Our target was a bacterial protein containing a cold-shock domain, a small beta-barrel fold known for binding single-stranded nucleic acids. The site lay across its strands, where exposed aromatic side chains were ringed by charged and polar ones.

Here is the target sequence: MAGCSPRFSLPLRCLPFETQNLAVSNLRLAAQKGDSPVKTNGTVKWFNDAKGFGFITTEGGEDVFVHFSAIQGNGFRSLSEGAHVQFDVVQGPKGLQAANVTLS

And here is the starting design, a helical minibinder of 92 residues: SRRRREERELFNAMNKILDALEENVGKSKRDLLKPIKKLRKKIKSPLVKRFVKAIEKIIEEEEEELTEEVAEELEELIMDEFWEFYFRNFSQ

Modelled complex:
Amino acid sequence: MAGCSPRFSLPLRCLPFETQNLAVSNLRLAAQKGDSPVKTNGTVKWFNDAKGFGFITTEGGEDVFVHFSAIQGNGFRSLSEGAHVQFDVVQGPKGLQAANVTLS
Amino acid sequence: SRRRREERELFNAMNKILDALEENVGKSKRDLLKPIKKLRKKIKSPLVKRFVKAIEKIIEEEEEELTEEVAEELEELIMDEFWEFYFRNFSQ
Repeated sequence: MAGCSPRFSLPLRCLPFETQNLAVSNLRLAAQKGDSPVKTNGTVKWFNDAKGFGFITTEGGEDVFVHFSAIQGNGFRSLSEGAHVQFDVVQGPKGLQAANVTLS
Repeated sequence: SRRRREERELFNAMNKILDALEENVGKSKRDLLKPIKKLRKKIKSPLVKRFVKAIEKIIEEEEEELTEEVAEELEELIMDEFWEFYFRNFSQ
């Protein structure tokens, strides 16, 4: 898969649909408990501002990948090392991934 | 701790690899490989050296000219390798 068609298209690698489907499941759970979805707390371990990705460590000690597109808010979406964040955990292609990331 | 020091070395290496990729768009893959090979020689952790060597292999397999399209694909391949390598060796 990787390297098979490097010059033309990698649609499955760029936008995994599982992440979007998991977010819908989280919204349904939140509707059962009121208006707010359940959030996980964590601390930013590393983030590359220029390319917009990094890692967050949850309070449970697990690491999750974060892409800048998952960060909520206006303007330049980046995270500072050591920042406290809340987010949803979803299954990504290489491991756990963060969604709906907000500063807390 | 040794794990925390290796983790920082990995993150620093990844930043330098991504900088090198951006700086060499429009040049050859050999122009990209030179600073990455120099980076690998300066790295102290054998584990982090293995990561950088894997990145070199990914770059070696690409086309000679680093067009914007090739560079975007390389960035995705390098990010995928980095994500997998981190979870395999550092996550817990």

The target's W46, F53, F55 and F65 formed the middle of the site, with K45, N48, K51, D63 and K94 around the rim. The binder met this surface with helices 1 and 4. Every structure and outcome here was computed rather than measured, with each mutation judged from a model's assessment of the predicted interface. A script chose the mutations, and each trial was built on and compared with the best design so far, which we'll call the baseline.

## Trial 1: F82Y

We began in the middle, where binder F82 rested against the target's W46, F53 and F55. F82Y added a single hydroxyl, and predicted affinity was much lower. The model could no longer place the binder reliably. Presumably the aromatic cluster offered that hydroxyl neither room nor a hydrogen-bond partner.

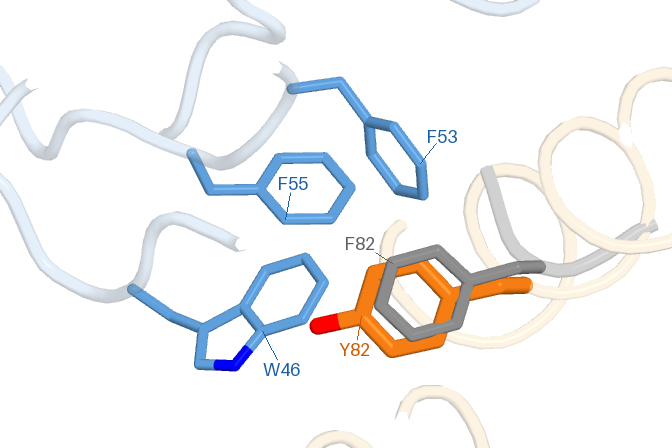
F82Y overlaid on the earlier pose, with the old side chain in gray, the new one in orange, and target W46, F53 and F55 in blue. Only one of the repeated predictions is pictured each time, with dashes for its possible hydrogen bonds; the discussion ignores those that don't recur across predictions.

## Trial 2: D80P

Nearby on helix 4, binder D80 lay against target K94. The mutation D80P brought a large predicted loss and left the binding arrangement uncertain. Proline lacks the backbone hydrogen that a helix relies on, so it may have distorted the segment carrying much of the interface.

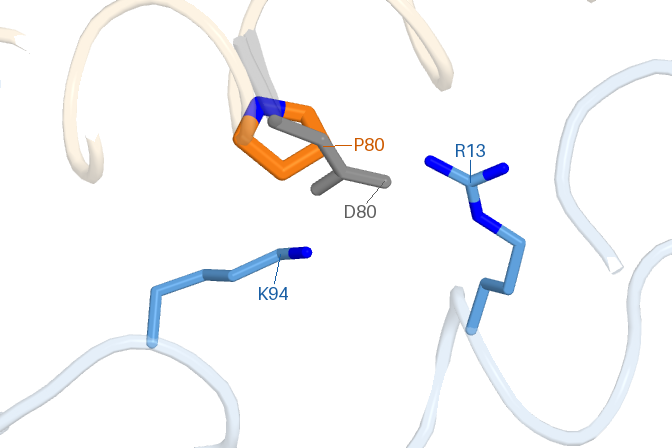
D80P overlaid on the earlier pose, beside target R13 and K94.

## Trial 3: W83F and Q92N

Two mutations came together here. Binder W83 spanned the target's F55, F65, G92, P93, K94 and Q97, while binder Q92 only grazed target G61 and D63. The pair was predicted to be harmful.

The binder shifted, and F83 touched target F53, F55, F65 and K94, while N92 found no lasting partner. Binder E75 also stopped packing against target K51, and binder M79 left target F65. The smaller ring may have reseated the helix, though the two mutations weren't separated.

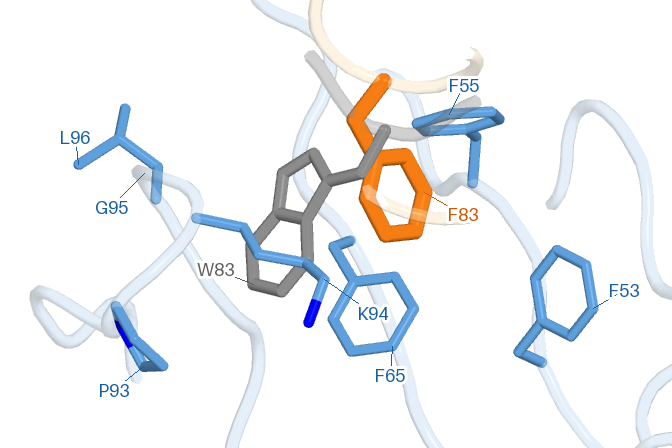
W83F among target F53, F55, F65 and residues P93 to L96.

## Trial 4: E63T

Binder E63, not to be confused with the target's D63, sat in a loop without any consistent target contact. With E63T, predicted affinity was essentially unchanged. Threonine didn't engage the target either, which probably explains why the lost charge mattered so little.

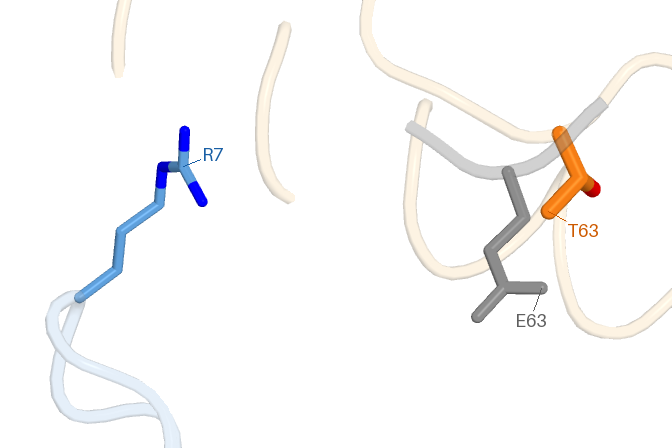
E63T, shown with target R7.

## Trial 5: E22Y and Y86L

Binder E22 formed a salt bridge with target K51. Binder Y86 hydrogen-bonded to target K45 and D63 and leaned on F55 and D63. Together, E22Y and Y86L lowered predicted affinity sharply, and no dependable complex emerged. Two parts of the rim had been disturbed at once, so either or both could have been responsible.

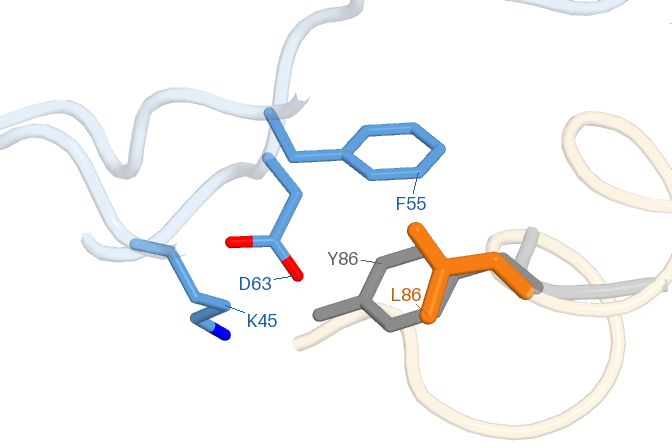
Y86L overlaid on the earlier pose, with target K45, F55 and D63.

## Trial 6: E63D

Back in the binder's loop, E63D shortened a side chain that had no regular partner on the target, while keeping its charge. This was predicted to be harmless, but no improvement, and the baseline stayed. Aspartate made no stable contact either, as we'd expect outside the interface.

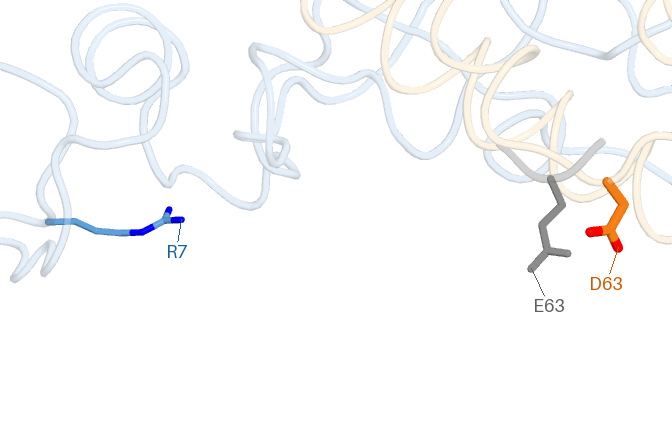
E63D, shown with target R7.

## Trial 7: N15M and E63Y

Next, E63Y at that same loop position was paired with N15M. Binder N15 had rested on target W46 and hydrogen-bonded to target N48. The predicted loss was large, with no trustworthy placement of the binder. Methionine can't reproduce that hydrogen bond, and position 63 had tolerated two changes, so N15M was the likelier cause, although it wasn't tested alone.

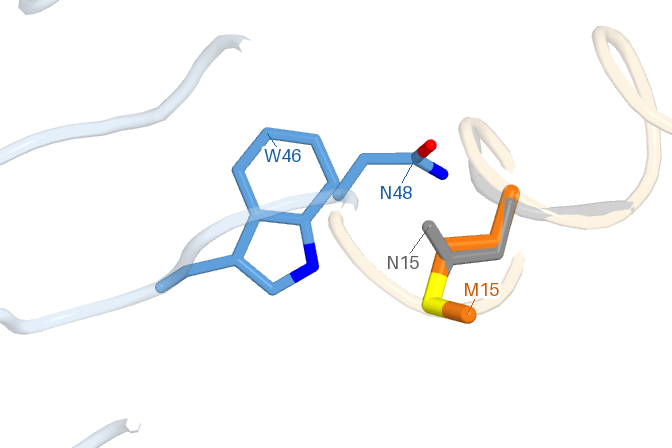
N15M overlaid on the earlier pose, next to target W46 and N48.

## Trial 8: Y86H

Recall that binder Y86 lay against target F55 and D63, with hydrogen bonds to K45 and D63. Y86H gave it a smaller polar ring. Predicted affinity was higher, and this design became the baseline.

Histidine kept the packing against F55 and D63 but showed neither hydrogen bond, so the contacts don't explain the gain. Perhaps a compact ring simply fitted this edge more comfortably.

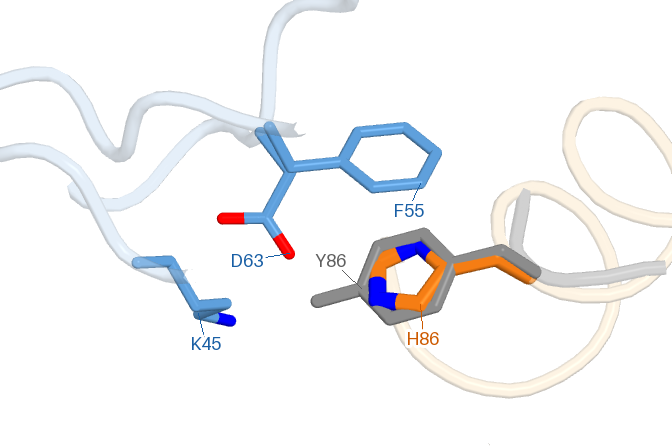
Y86H beside target K45, F55 and D63.

## Trial 9: W83A

In the new baseline, binder W83 covered target F55 and F65, along with G92 through G95 and Q97. W83A cut it back to a methyl group, and predicted affinity fell. Alanine reached only F65. Binder F87 picked up target F65 and K94, apparently without making up for the missing surface.

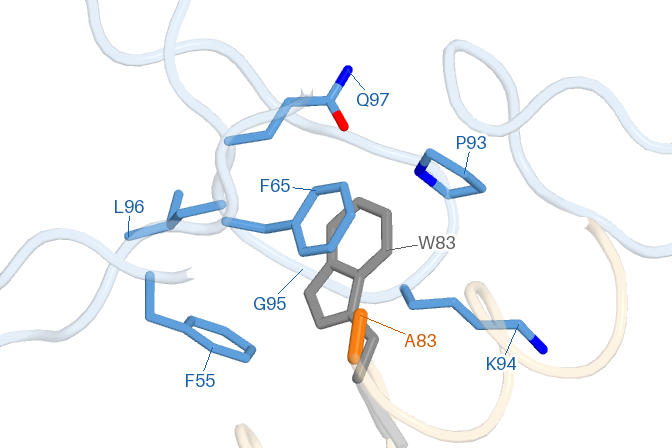
W83A with target F55, F65 and residues P93 to Q97.

## Trial 10: E7M and W83I

W83I replaced the same wide-reaching tryptophan, while E7M replaced a binder glutamate that formed a salt bridge with target K45 and sat near the like-charged target D63. The result was a predicted loss.

M7 still touched K45, without the charge pairing, and I83 met target F55, F65 and K94. Binder H86 gained a hydrogen bond to D63, binder F87 gained F65 and K94, and binder M79 lost F65. The missing salt bridge was a plausible cause, but this trial alone couldn't tell us.

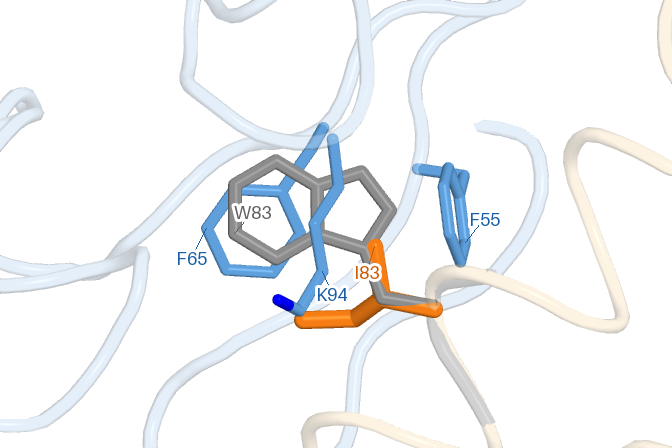
W83I with target F55, F65 and K94, the old binder overlaid on the new pose.

## Trial 11: E22L

By now, binder E22 only brushed target K51. E22L made the position hydrophobic, a change predicted to be harmful. Leucine settled against target F8 instead. Even a loosely placed acid may have been useful near the lysine, since charges attract without close contact.

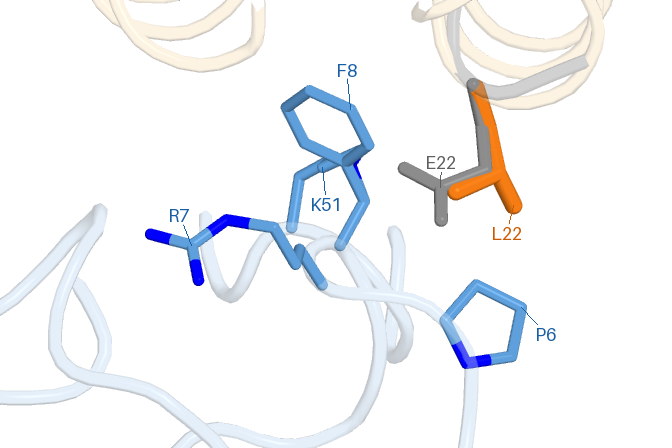
E22L with target P6, R7, F8 and K51, the old binder overlaid on the new pose.

## Trial 12: M14Q

Binder M14 nestled against target W46 and F53. M14Q kept roughly the same length but introduced an amide. Predicted affinity dropped steeply, and the model gave no convincing arrangement for the complex. The likely problem was the cost of burying a polar group against two aromatic rings.

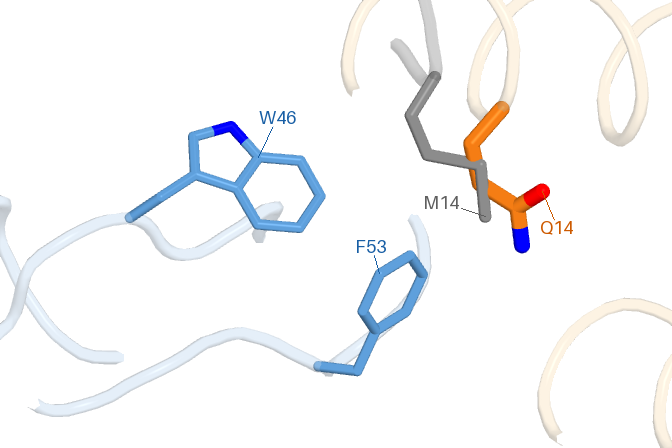
M14Q beside target W46 and F53.

## Trial 13: W83Y

What about tyrosine in place of binder W83, over target F55, F65 and the stretch around K94? W83Y was predicted to be very harmful.

Tyrosine retained F55, F65 and K94 but gave up the rest of that stretch. Binder D80 gained a salt bridge to K94, while binder M14 came away from target W46. The hydroxyl may have been awkward to accommodate, with consequences reaching helix 1.

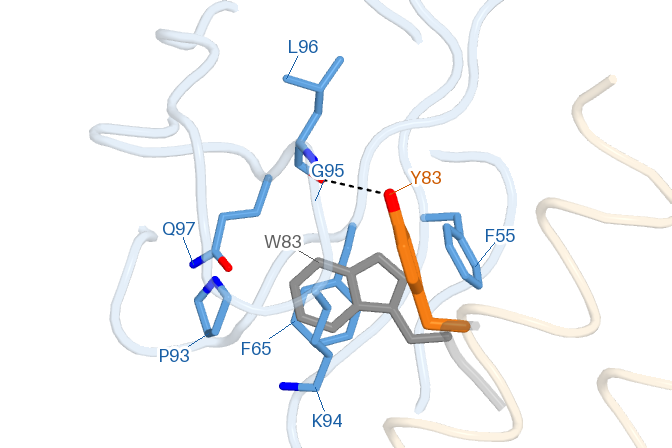
W83Y with target F55, F65 and residues P93 to Q97.

## Trial 14: E75W

Binder E75 lay along target K51 and formed a salt bridge with it. Putting a bulky neutral ring there, with E75W, left predicted affinity far lower.

Tryptophan touched target L12 and K51, and the binder moved. Its D19 now paired with K51 and its W83 reached target F17, but its M14 and N15 both lost their packing on target W46. New peripheral contacts seemed a poor exchange for central ones.

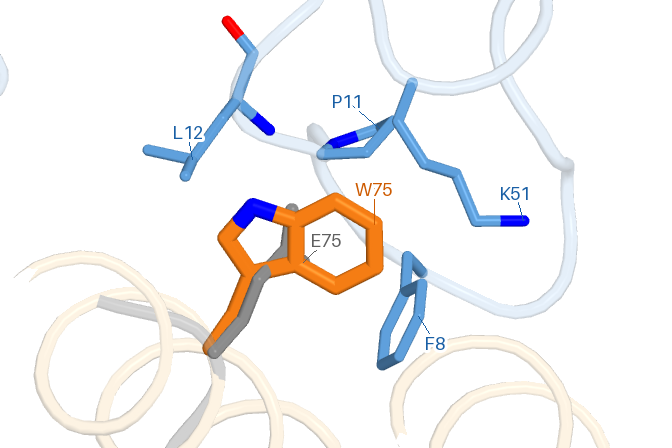
E75W with target F8, P11, L12 and K51, the old binder overlaid on the new pose.

## Trial 15: M79G

Binder M79 bridged target F53 and F65, and M79G removed its side chain altogether. A large predicted loss followed, with the binder's position unresolved. Glycine probably both left a hydrophobic gap and loosened helix 4.

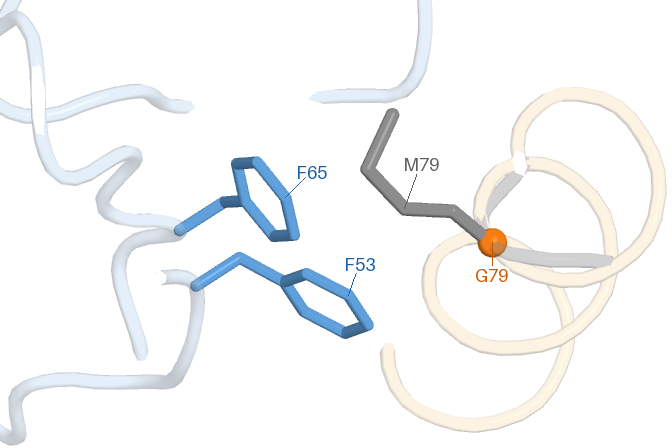
M79G overlaid on the earlier pose, with target F53 and F65.

## Trial 16: F11G and E75G

Here each contacting helix received a glycine. Binder F11 had rested on target K45 and W46, and binder E75 had paired with target K51. Predicted affinity was much lower, and there was no reliable complex to inspect. Lost packing, the lost salt bridge and more flexible helices could all have contributed.

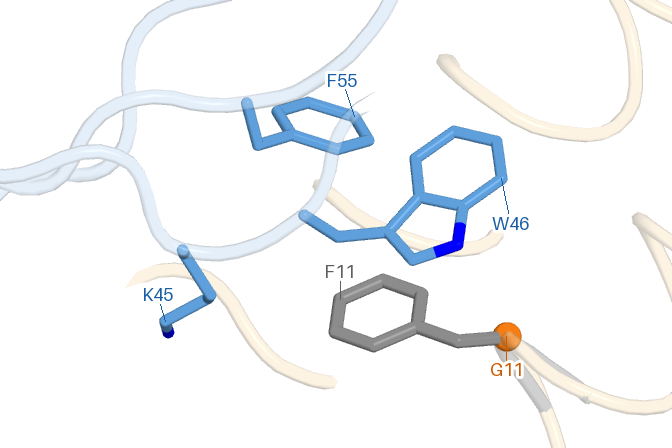
F11G overlaid on the earlier pose, with target K45, W46 and F55.

## Trial 17: W83I

This time W83I came alone, replacing the binder's large ring over target F55, F65 and the K94 region. It was predicted to be helpful, and it joined Y86H in the baseline.

Isoleucine held F55, F65 and K94. Binder F87 gained F65 and K94, although binder M79 lost F65. A compact branched side chain may have made room for F87 while preserving packing that alanine couldn't supply. Notice that trial 10 differed from this design only by E7M, which identified that mutation as the source of the earlier predicted loss.

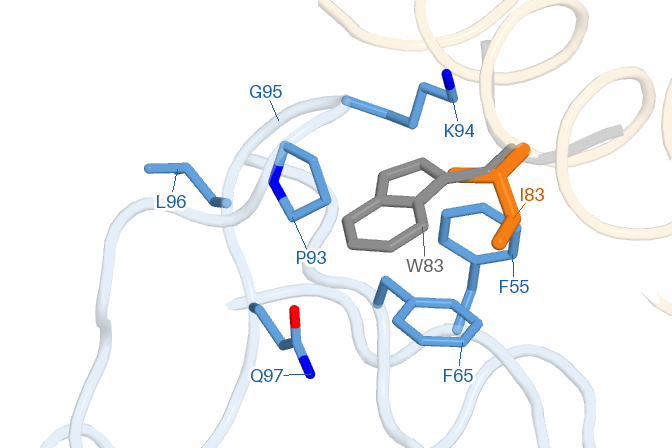
W83I with target F55, F65 and residues P93 to Q97.

## Trial 18: E7R

Binder E7 sat near two opposite target charges, pairing with K45 while lying close to D63. E7R reversed its sign, and predicted affinity was lower.

Arginine formed a salt bridge with D63 and abandoned K45. The binder shifted, with its D80 pairing with target K94 and its H86 hydrogen-bonding to D63. Taken with E7M, this suggested that the bridge to K45 was worth more than relief from the neighbouring acid.

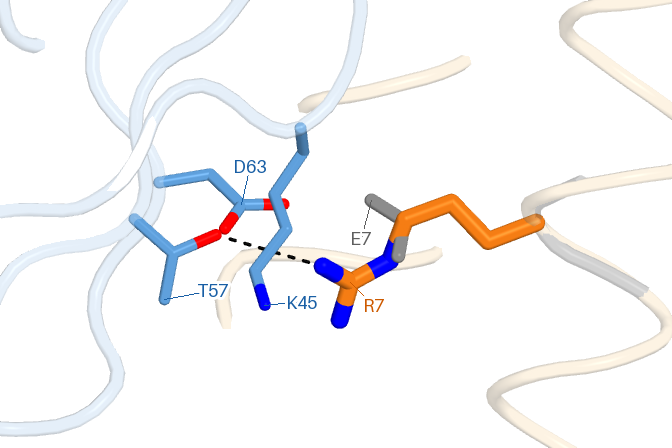
E7R with target K45, T57 and D63, the old binder overlaid on the new pose.

## Trial 19: E22D and I83V

Each of these mutations removed one carbon. Binder E22 had only skimmed target K51, and binder I83 had sat against target F55, F65 and K94. Together they produced a predicted gain, and both were kept.

D22 made a salt bridge with K51, while V83 retained the partners that isoleucine had. Better charge pairing, a neater hydrophobic fit or both could have been at work, since neither mutation was tried alone.

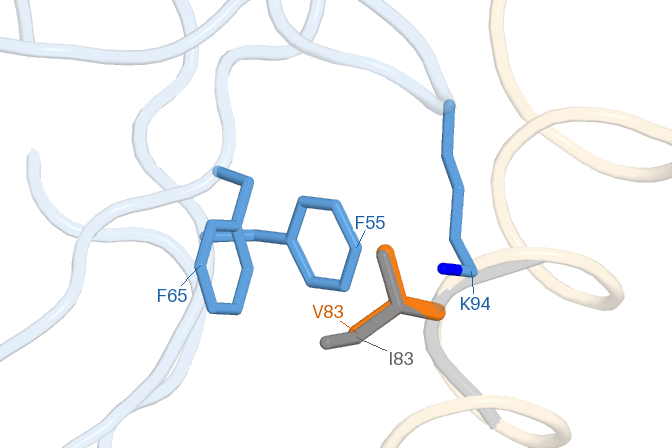
I83V with target F55, F65 and K94, the old binder overlaid on the new pose.

That gave us the best design of the run: SRRRREERELFNAMNKILDALDENVGKSKRDLLKPIKKLRKKIKSPLVKRFVKAIEKIIEEEEEELTEEVAEELEELIMDEFVEFHFRNFSQ

It differed from the start by E22D, W83V and Y86H. Its predicted affinity was much higher than the starting design's, and its interface was modelled with confidence.

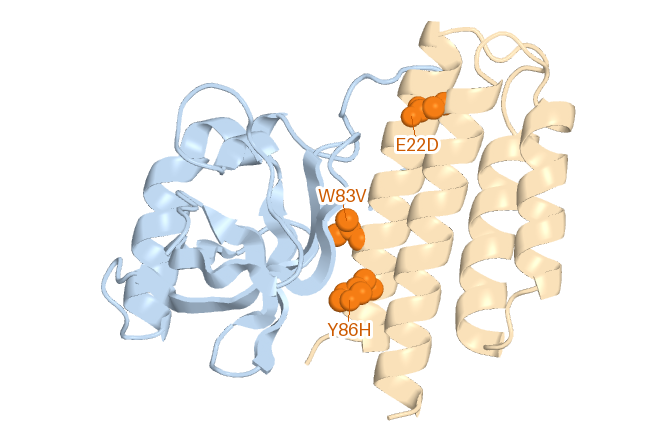
The final complex, with the target in pale blue, the binder in pale orange, and the side chains changed by E22D, W83V and Y86H as orange spheres.

So what did this target want from a binder? In the middle, the predictions favored hydrophobic cover for its aromatic residues. Binder F11, M14, M79 and F82 together covered target W46, F53 and F55, while binder V83 and F87 extended over F55, F65 and K94. Position 83 did best with a compact, branched aliphatic side chain. F87 was never mutated, so its role rested on modelled contacts alone.

Around the rim, the predictions favored acids facing lysines, with binder E7 at target K45 and binder D22 and E75 at target K51. Histidine suited binder position 86, beside target F55 and D63. A hydrogen-bonding amide probably suited position 15, where N15 finally bonded to both target W46 and N48. The binder's loop position 63 offered little to gain.

The changes to avoid, by these predictions, were polar groups at binder positions 14 and 82, alanine or tyrosine at 83, proline or glycine in the contacting helices, and the exchange of rim acids for hydrophobic or positive side chains. What they favored was a snug nonpolar centre on two intact helices, edged with acids that met the target's lysines.